Scientist: How does an antibody grip a surface where charged side chains sit among greasy ones and exposed backbone? That is the problem at this site on F0F1 ATP synthase subunit epsilon from Metamycoplasma.

The target is: MAKLFNITINTPDGLYLDEDIQIATFKTSQGYKGIMANATEFTAAIIPSKLILKYGDNTEKIYYVGTGIIHFKDNYMSIIINEISLTPLQKIKFEENEEAKKYSIIEQFSIKRNLIK

The starting Fv is: VH: EVQLLESGGGVVQPGGSLRLSCAASGFTVSLFDMNWVRQAPGRGLEWVSAIDGDDGSTYYADSVKGRFTISRDNSKNTLYLQMNSLRAEDTAVYYCAKERRVDPGEKYRRHLQYWGQGTLVTVSS VL: DIVMTQSPLSLPVTPGEPASISCRSSQSLLNSNGNNLLDWYLQKPGQSPQLLIYLASLLKSGVPDRFSGSGSGTDFTLKISRVEAEDVGVYYCMQNLQNTFTFGQGTRLEIK

Co-folded model of the target and the binder:
């Protein structure tokens, strides 16, 4: 019953996904947005979040994405993102923020090492 | 802008060997399940071999098992089919084909998404 | 091995008329998720095969909606509501239930 549209997802490593889907749900600065077939053309920035794809057989897949750009036109969705995974993306850069690390070390010795360091 | 270009076909004697190549562009070959399918002149399609994009497992049709080896070279973004102990019945156009991305544990939505133009292998004495 | 049997093997049709192609498998293609693991491919004259229908009934994006697929278990049908000249070629069903694939023999659709 639901009409399908094509989605492609590209990363720095090349084409990640090329599928026909019913609904793509993604997060922008204005919150989560769901797109179905025959939506009007748009371009949006994607911020780190879940990307939820509903397929023609009504199954859903959850991808965890970084930042990127989504474009939709003529039932064709193109996503370019820096990172995508089937598991939650977690990047902790405690050691690259020396000012926060300094205060954290003094105040947070009981905290786990990946938060202190 | 997925493209697949087969090469390496030719005429070979029975018992001989040949290696087919499939140069891929528009995607990274090692991230997707890849297949070889053949078509004897004037005949139907016959699946030959596949390599899993996730774990690299290989699969073969019974007619070629033990004689053919599917492989890939990530540095050249190329799929290969090494064909040994060739027989007259191996004469065919050989296509490479790309599947959709299959996530770990998801094998029920497989289909041959993009096909190359094919390369002809003729086995005759 | 799963054997795929198509009928008819040759299908002459007048443009504008409907066409129907049957595919039968030697065992059920229905998986535990309720999906029928069957594709339909078209090979136009002088061309490589192209995907038309997957999961028995889902049209690949860009395929005209005059094409439809139906069936479940062991019996499947591809229909064209109004045949056009560009629809000529050989139609193949393919099972993808196992780690191996099996094609039907093909159905040649021709204009009379």
């Amino acid at each position: 019953m639901a009409k399908l549209f094509n989605i492609t997802i590209n990363t720095p490593d090349g084409l990640y996904l090329d599928e026909d889907i019913q609904i793509a749900t993604f997060k922008t600065s204005q919150g989560y947005k769901g797109i179905m077939a025959n939506a009007t053309e748009f371009t949006a920035a994607i911020i780190p979040s879940k990307l939820i794809l509903k397929y023609g057989d009504n199954t859903e897949k959850i991808y965890y994405v970084g930042t990127g750009i989504i474009h939709f036109k003529d039932n064709y969705m193109s996503i370019i993102i820096n990172e995508i995974s089937l598991t939650p993306l977690q990047k902790i850069k405690f050691e690259e923020n020396e000012e926060a690390k300094k205060y954290s070390i003094i105040e947070q010795f009981s905290i786990k090492r990946n938060l202190i360091k | 802008e997925v493209q697949l270009l087969e090469s390496g076909g030719g005429v070979v004697q029975p018992g001989g060997s040949l290696r087919l190549s499939c140069a891929a562009s528009g995607f990274t070959v090692s991230l997707f399940d890849m297949n070889w399918v053949r078509q004897a002149p004037g005949r139907g399609l016959e699946w030959v071999s596949a390599i899993d994009g996730d774990d690299g497992s290989t699969y073969y049709a019974d007619s070629v098992k033990g004689r053919f080896t599917i492989s890939r070279d990530n540095s050249k973004n190329t799929l290969y089919l090494q064909m040994n102990s060739l027989r007259a019945e191996d004469t065919a156009v050989y296509y490479c084909a790309k599947e959709r991305r299959v996530d770990p544990g998801e094998k029920y939505r497989r289909h041959l998404q993009y096909w190359g133009q094919g390369t002809l292998v003729t086995v005759s004495s | 091995d799963i054997v795929m049997t198509q009928s008819p093997l040759s299908l002459p049709v007048t443009p504008g008329e409907p066409a129907s192609i049957s595919c039968r498998s030697s065992q059920s293609l229905l998986n535990s998720n309720g999906n029928n693991l069957l594709d339909w491919y078209l090979q136009k004259p002088g061309q490589s095969p192209q995907l038309l229908i997957y999961l028995a009934s889902l049209l690949k994006s860009g395929v005209p909606d005059r094409f439809s697929g139906s069936g479940s278990g062991t019996d499947f049908t591809l229909k064209i509501s109004r045949v056009e000249a560009e629809d000529v070629g050989v139609y193949y069903c393919m099972q993808n239930l196992q780690n191996t694939f099996t094609f039907g023999q093909g159905t040649r659709l021709e204009i009379k």

Colleague: Every structure and binding effect here is predicted, and none is measured. Numbering is sequential along each chain; H: and L: mark the antibody's heavy and light chains, and target residues have no prefix. Initially, H:F27 and H:F32 lie against L15, while CDR-H3 forms salt bridges with E19, D57 and K61.

Scientist: What does the first step, H:F32->L/L:S61->R, do?

Colleague: Computed binding goes down sharply. H:F32 originally rests on L15 and Y16, and L:S61 hydrogen-bonds to D20. The variant has no reliable pose, so a lost ring or crowding by arginine are only possible causes.

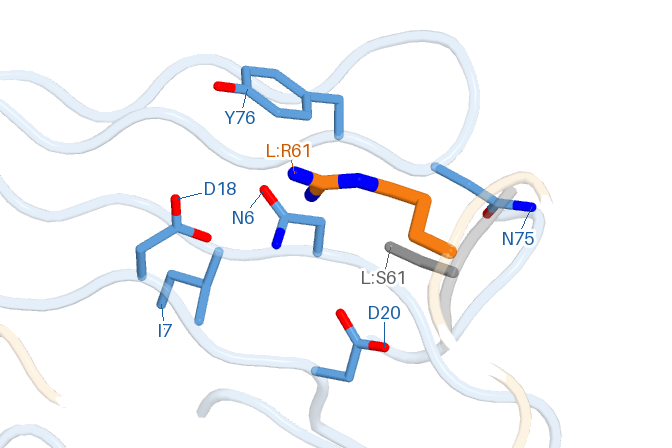
L:S61->R is overlaid on the earlier pose near N6 and D20, with the old side chain gray, the new one orange and target residues blue. Each close-up shows one of several predicted models, with close polar atoms joined by dashes; a bond that most other predictions lack is treated as absent in the text.

Scientist: And H:R101->Y/L:L58->D?

Colleague: It is a far poorer predicted binder. H:R101 lies along Y16 and L17, and L:L58 against G56. Aspartate might be repelled by neighboring D57, but the new arrangement is uncertain.

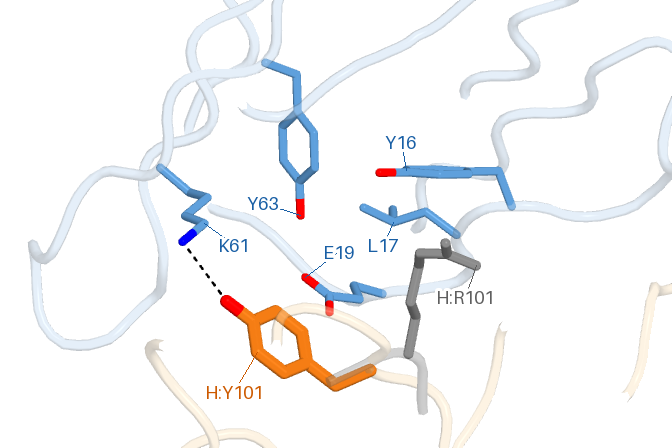
H:R101->Y is shown with Y16 and L17.

Scientist: What about H:Q113->E/L:N35->I?

Colleague: That is expected to be a much weaker binder. H:Q113 hydrogen-bonds to the D18 backbone, while L:N35 grazes D57. No dependable pose emerges, though glutamate would remove an amide donor and put negative charge beside an acid.

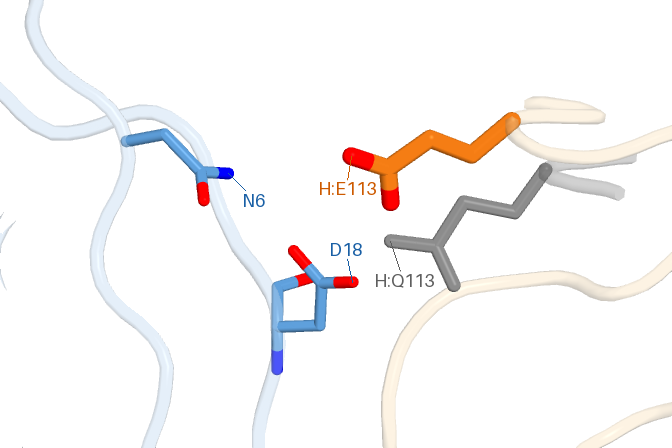
H:Q113->E is shown with N6 and D18.

Scientist: How does H:R109->Y/H:Q113->K fare?

Colleague: Computed binding goes down. H:R109 leans on Y55, pairs with D57 and hydrogen-bonds to T59. Tyrosine cannot supply that charge, but the amide facing D18 goes too, and the variant's placement is unresolved.

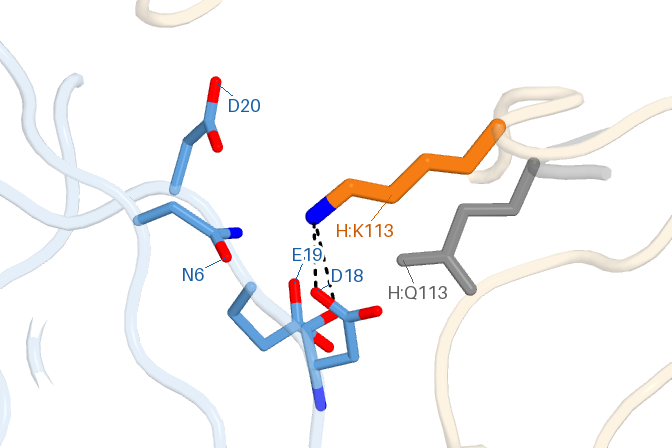
H:Q113->K appears near D18, E19 and D20.

Scientist: What comes of H:G26->P/L:S57->I?

Colleague: It is a better predicted binder and becomes the incumbent. In CDR-H1, H:G26 only brushes L15, whereas H:P26 makes a backbone-to-backbone hydrogen bond with it. Proline may hold the loop in a suitable shape. Neither L:S57 nor L:I57 keeps a target contact, though an indirect contribution remains possible.

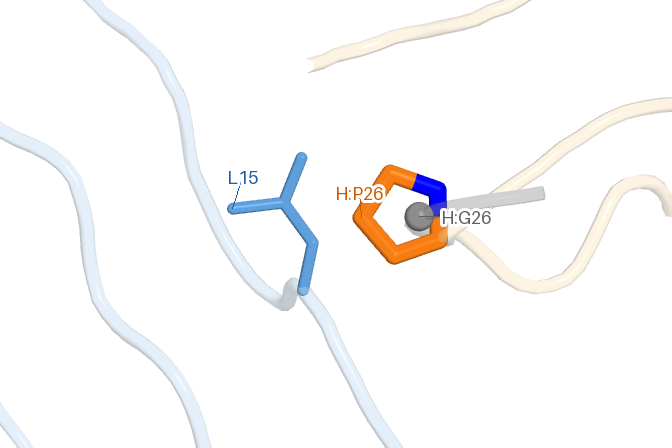
H:G26->P is shown beside L15.

Scientist: And H:R100->K/H:Y114->E on that background?

Colleague: Computed binding goes down steeply. H:K100 still touches E19 but lacks arginine's salt bridge, despite keeping the charge. H:Y114 hydrogen-bonds to D18 and rests against it; glutamate instead brings a like charge close. Either change could be costly.

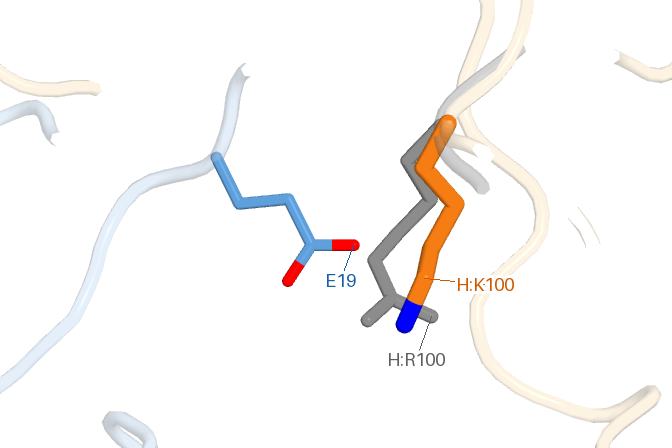
H:R100->K appears beside E19, with the old binder overlaid on the new pose.

Scientist: What happens with H:R100->G/L:L58->W?

Colleague: It is a much poorer predicted binder. Glycine removes the side chain that pairs with E19, and tryptophan may be too bulky beside G56. Without a trustworthy pose, both explanations are inferences.

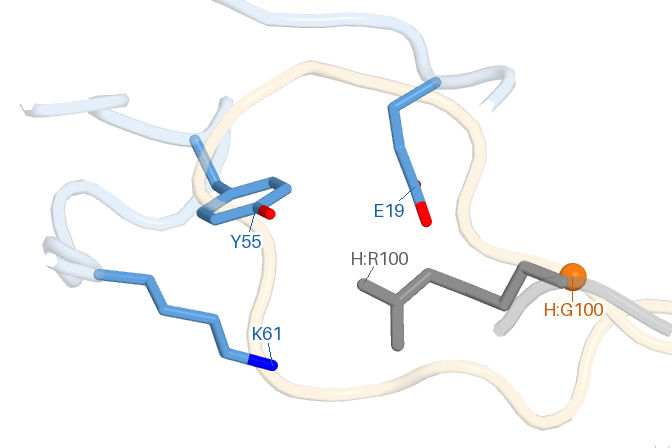
H:R100->G is overlaid on the earlier pose near E19, Y55 and K61.

Scientist: How about H:F27->L/H:Y108->F?

Colleague: This is expected to be a weaker binder. H:L27 scarcely reaches L15, which the ring lies against, and H:F108 loses tyrosine's light touch on D57 and T59. Those losses apparently outweigh a new salt bridge between L:D65 and K3.

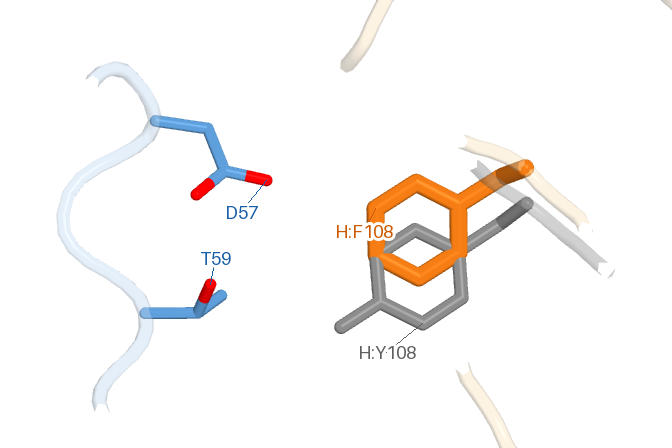
H:Y108->F is shown with D57 and T59.

Scientist: What does H:R101->I/L:Y54->K do?

Colleague: Computed binding goes down a long way. In the incumbent, H:R101 lies along Y16 and L17 and hydrogen-bonds to the Y16 backbone, a bond isoleucine's side chain cannot make. Framework residue L:Y54 skims L4 and D20. The variant cannot be placed reliably, and either mutation could be responsible.

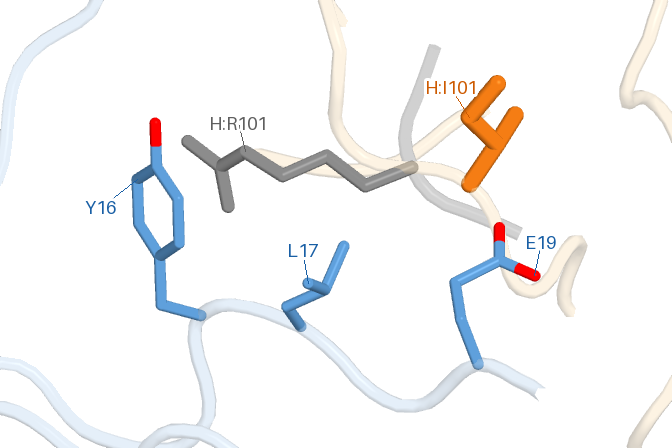
H:R101->I appears with Y16, L17 and E19.

Scientist: And H:T28->A/L:N35->L?

Colleague: It is a poorer predicted binder. Alanine loses threonine's faint contact with D13, while leucine in CDR-L1 grazes D57 just as asparagine does. These small differences do not really explain the decline.

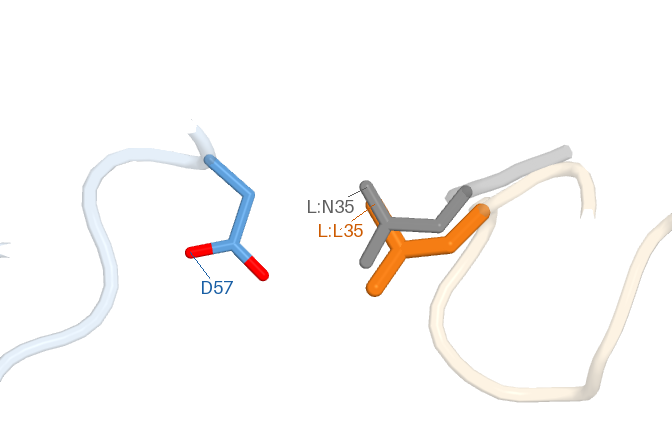
L:N35->L is shown beside D57.

Scientist: Where does H:D103->S/H:Q113->Y lead?

Colleague: To a far poorer predicted binder. H:D103 pairs with K61 and touches L86, and H:Q113 bonds to the D18 backbone. Tyrosine may fit badly in glutamine's place, but the pose is uncertain and the two effects cannot be separated.

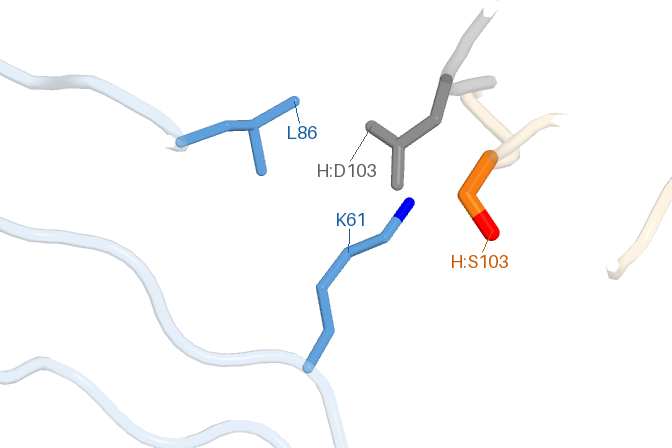
H:D103->S is shown with K61 and L86.

Scientist: What about H:D103->T/L:Y54->F?

Colleague: Computed binding goes up, making this the incumbent. H:T103 rests against K61 without the salt bridge, so that charge pair appears dispensable. L:F54 settles onto L4 and D20, which tyrosine only skims, and L:D65 gains a salt bridge with K3. Dropping the ring's hydroxyl may allow closer packing, though neither mutation is tested alone.

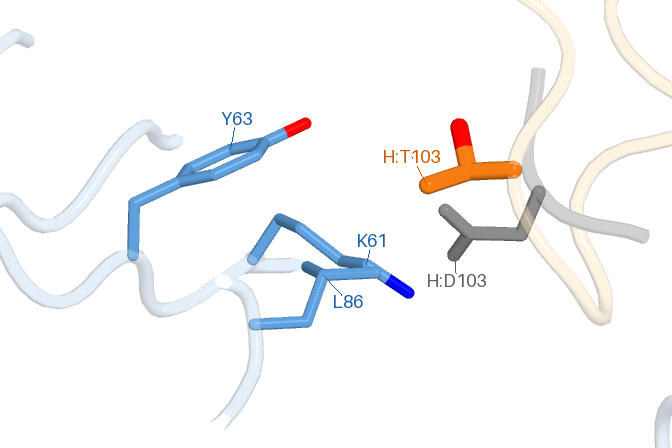
H:D103->T appears near K61, Y63 and L86, with the old binder overlaid on the new pose.

Scientist: How does H:D52->S/H:E106->D compare with that?

Colleague: It is expected to be a stronger binder, and both mutations carry forward. The shorter H:D106 gives up a salt bridge and hardly reaches K61, but the H:P104 backbone now hydrogen-bonds to K61, and H:Y108 to D57. CDR-H3 may be seating itself better. In CDR-H2, neither H:D52 nor H:S52 holds a target contact, so any effect there is presumably indirect.

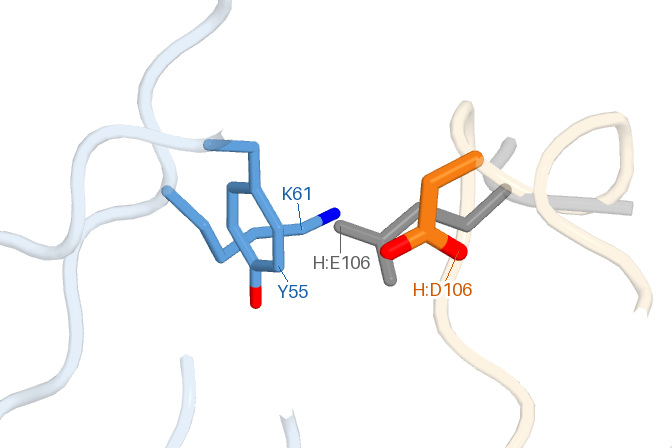
H:E106->D is shown with Y55 and K61.

Scientist: And H:F32->V/H:D106->G?

Colleague: Computed binding goes down heavily. By now H:F32 only brushes L15 and Y16, as H:D106 does K61, so direct contacts explain little. These residues may support their loops' shapes, but there is no credible pose to check.

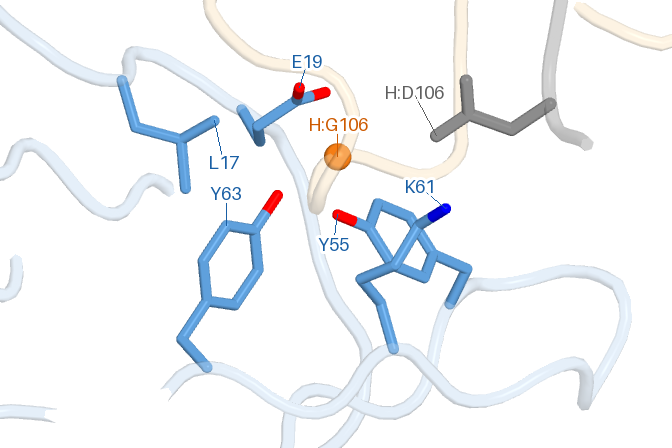
H:D106->G is overlaid on the earlier pose near Y55, K61 and Y63.

Scientist: What does H:P26->Y/L:S61->Y give?

Colleague: A poorer predicted binder. H:Y26 keeps the backbone bond to L15, so that bond does not require proline, but H:F27 loses its packing on L15 as H:V2 gains contact. L:Y61 retains N6 contact and the backbone bond to D20, yet loses F5 contact and serine's other bond to D20. It reaches N75 and the D74 backbone, and L:K60 meets D20, apparently without compensating.

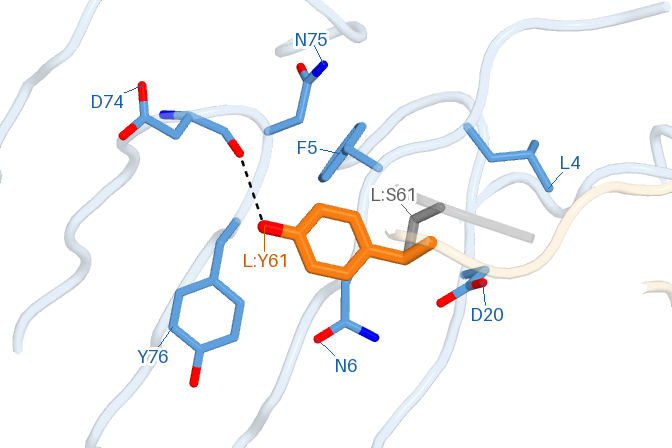
L:S61->Y is shown with F5, N6, D20, D74 and N75.

Scientist: Which design comes out best overall?

Colleague: The one carrying H:G26->P/H:D52->S/H:D103->T/H:E106->D/L:Y54->F/L:S57->I. It is a far better predicted binder than the start, with a confidently modelled interface.

Its sequence is: VH: EVQLLESGGGVVQPGGSLRLSCAASPFTVSLFDMNWVRQAPGRGLEWVSAISGDDGSTYYADSVKGRFTISRDNSKNTLYLQMNSLRAEDTAVYYCAKERRVTPGDKYRRHLQYWGQGTLVTVSS VL: DIVMTQSPLSLPVTPGEPASISCRSSQSLLNSNGNNLLDWYLQKPGQSPQLLIFLAILLKSGVPDRFSGSGSGTDFTLKISRVEAEDVGVYYCMQNLQNTFTFGQGTRLEIK

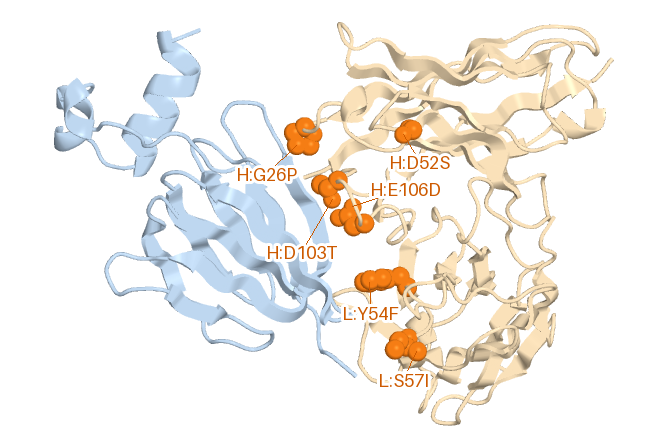
The whole final complex shows the target in pale blue and the binder in pale orange, with side chains that differ from the start as orange spheres.

Scientist: So what does this target want from a binder?

Colleague: The predictions favor hydrogen bonds to its backbone, from H:P26 to L15, H:R101 to Y16 and H:Q113 to D18, with the H:F27 ring against L15. They favor arginine at H:R100 and H:R109 to pair with E19 and D57, and tyrosine at H:Y108 and H:Y114 to hydrogen-bond with D57 and D18. At K61, neutral hydrogen bonds from H:T103 and the H:P104 backbone appear sufficient.

On the light chain, they favor hydrophobic L:F54 and L:L58 against L4, small polar L:S61 at D20, and salt bridges from L:K60 to D20 and L:D65 to K3. They disfavor acids beside D18, replacing the interface arginines, shrinking the CDR-H1 rings, and adding bulk at L:L58 or L:S61. Because every step pairs two mutations, each single-position preference remains an inference.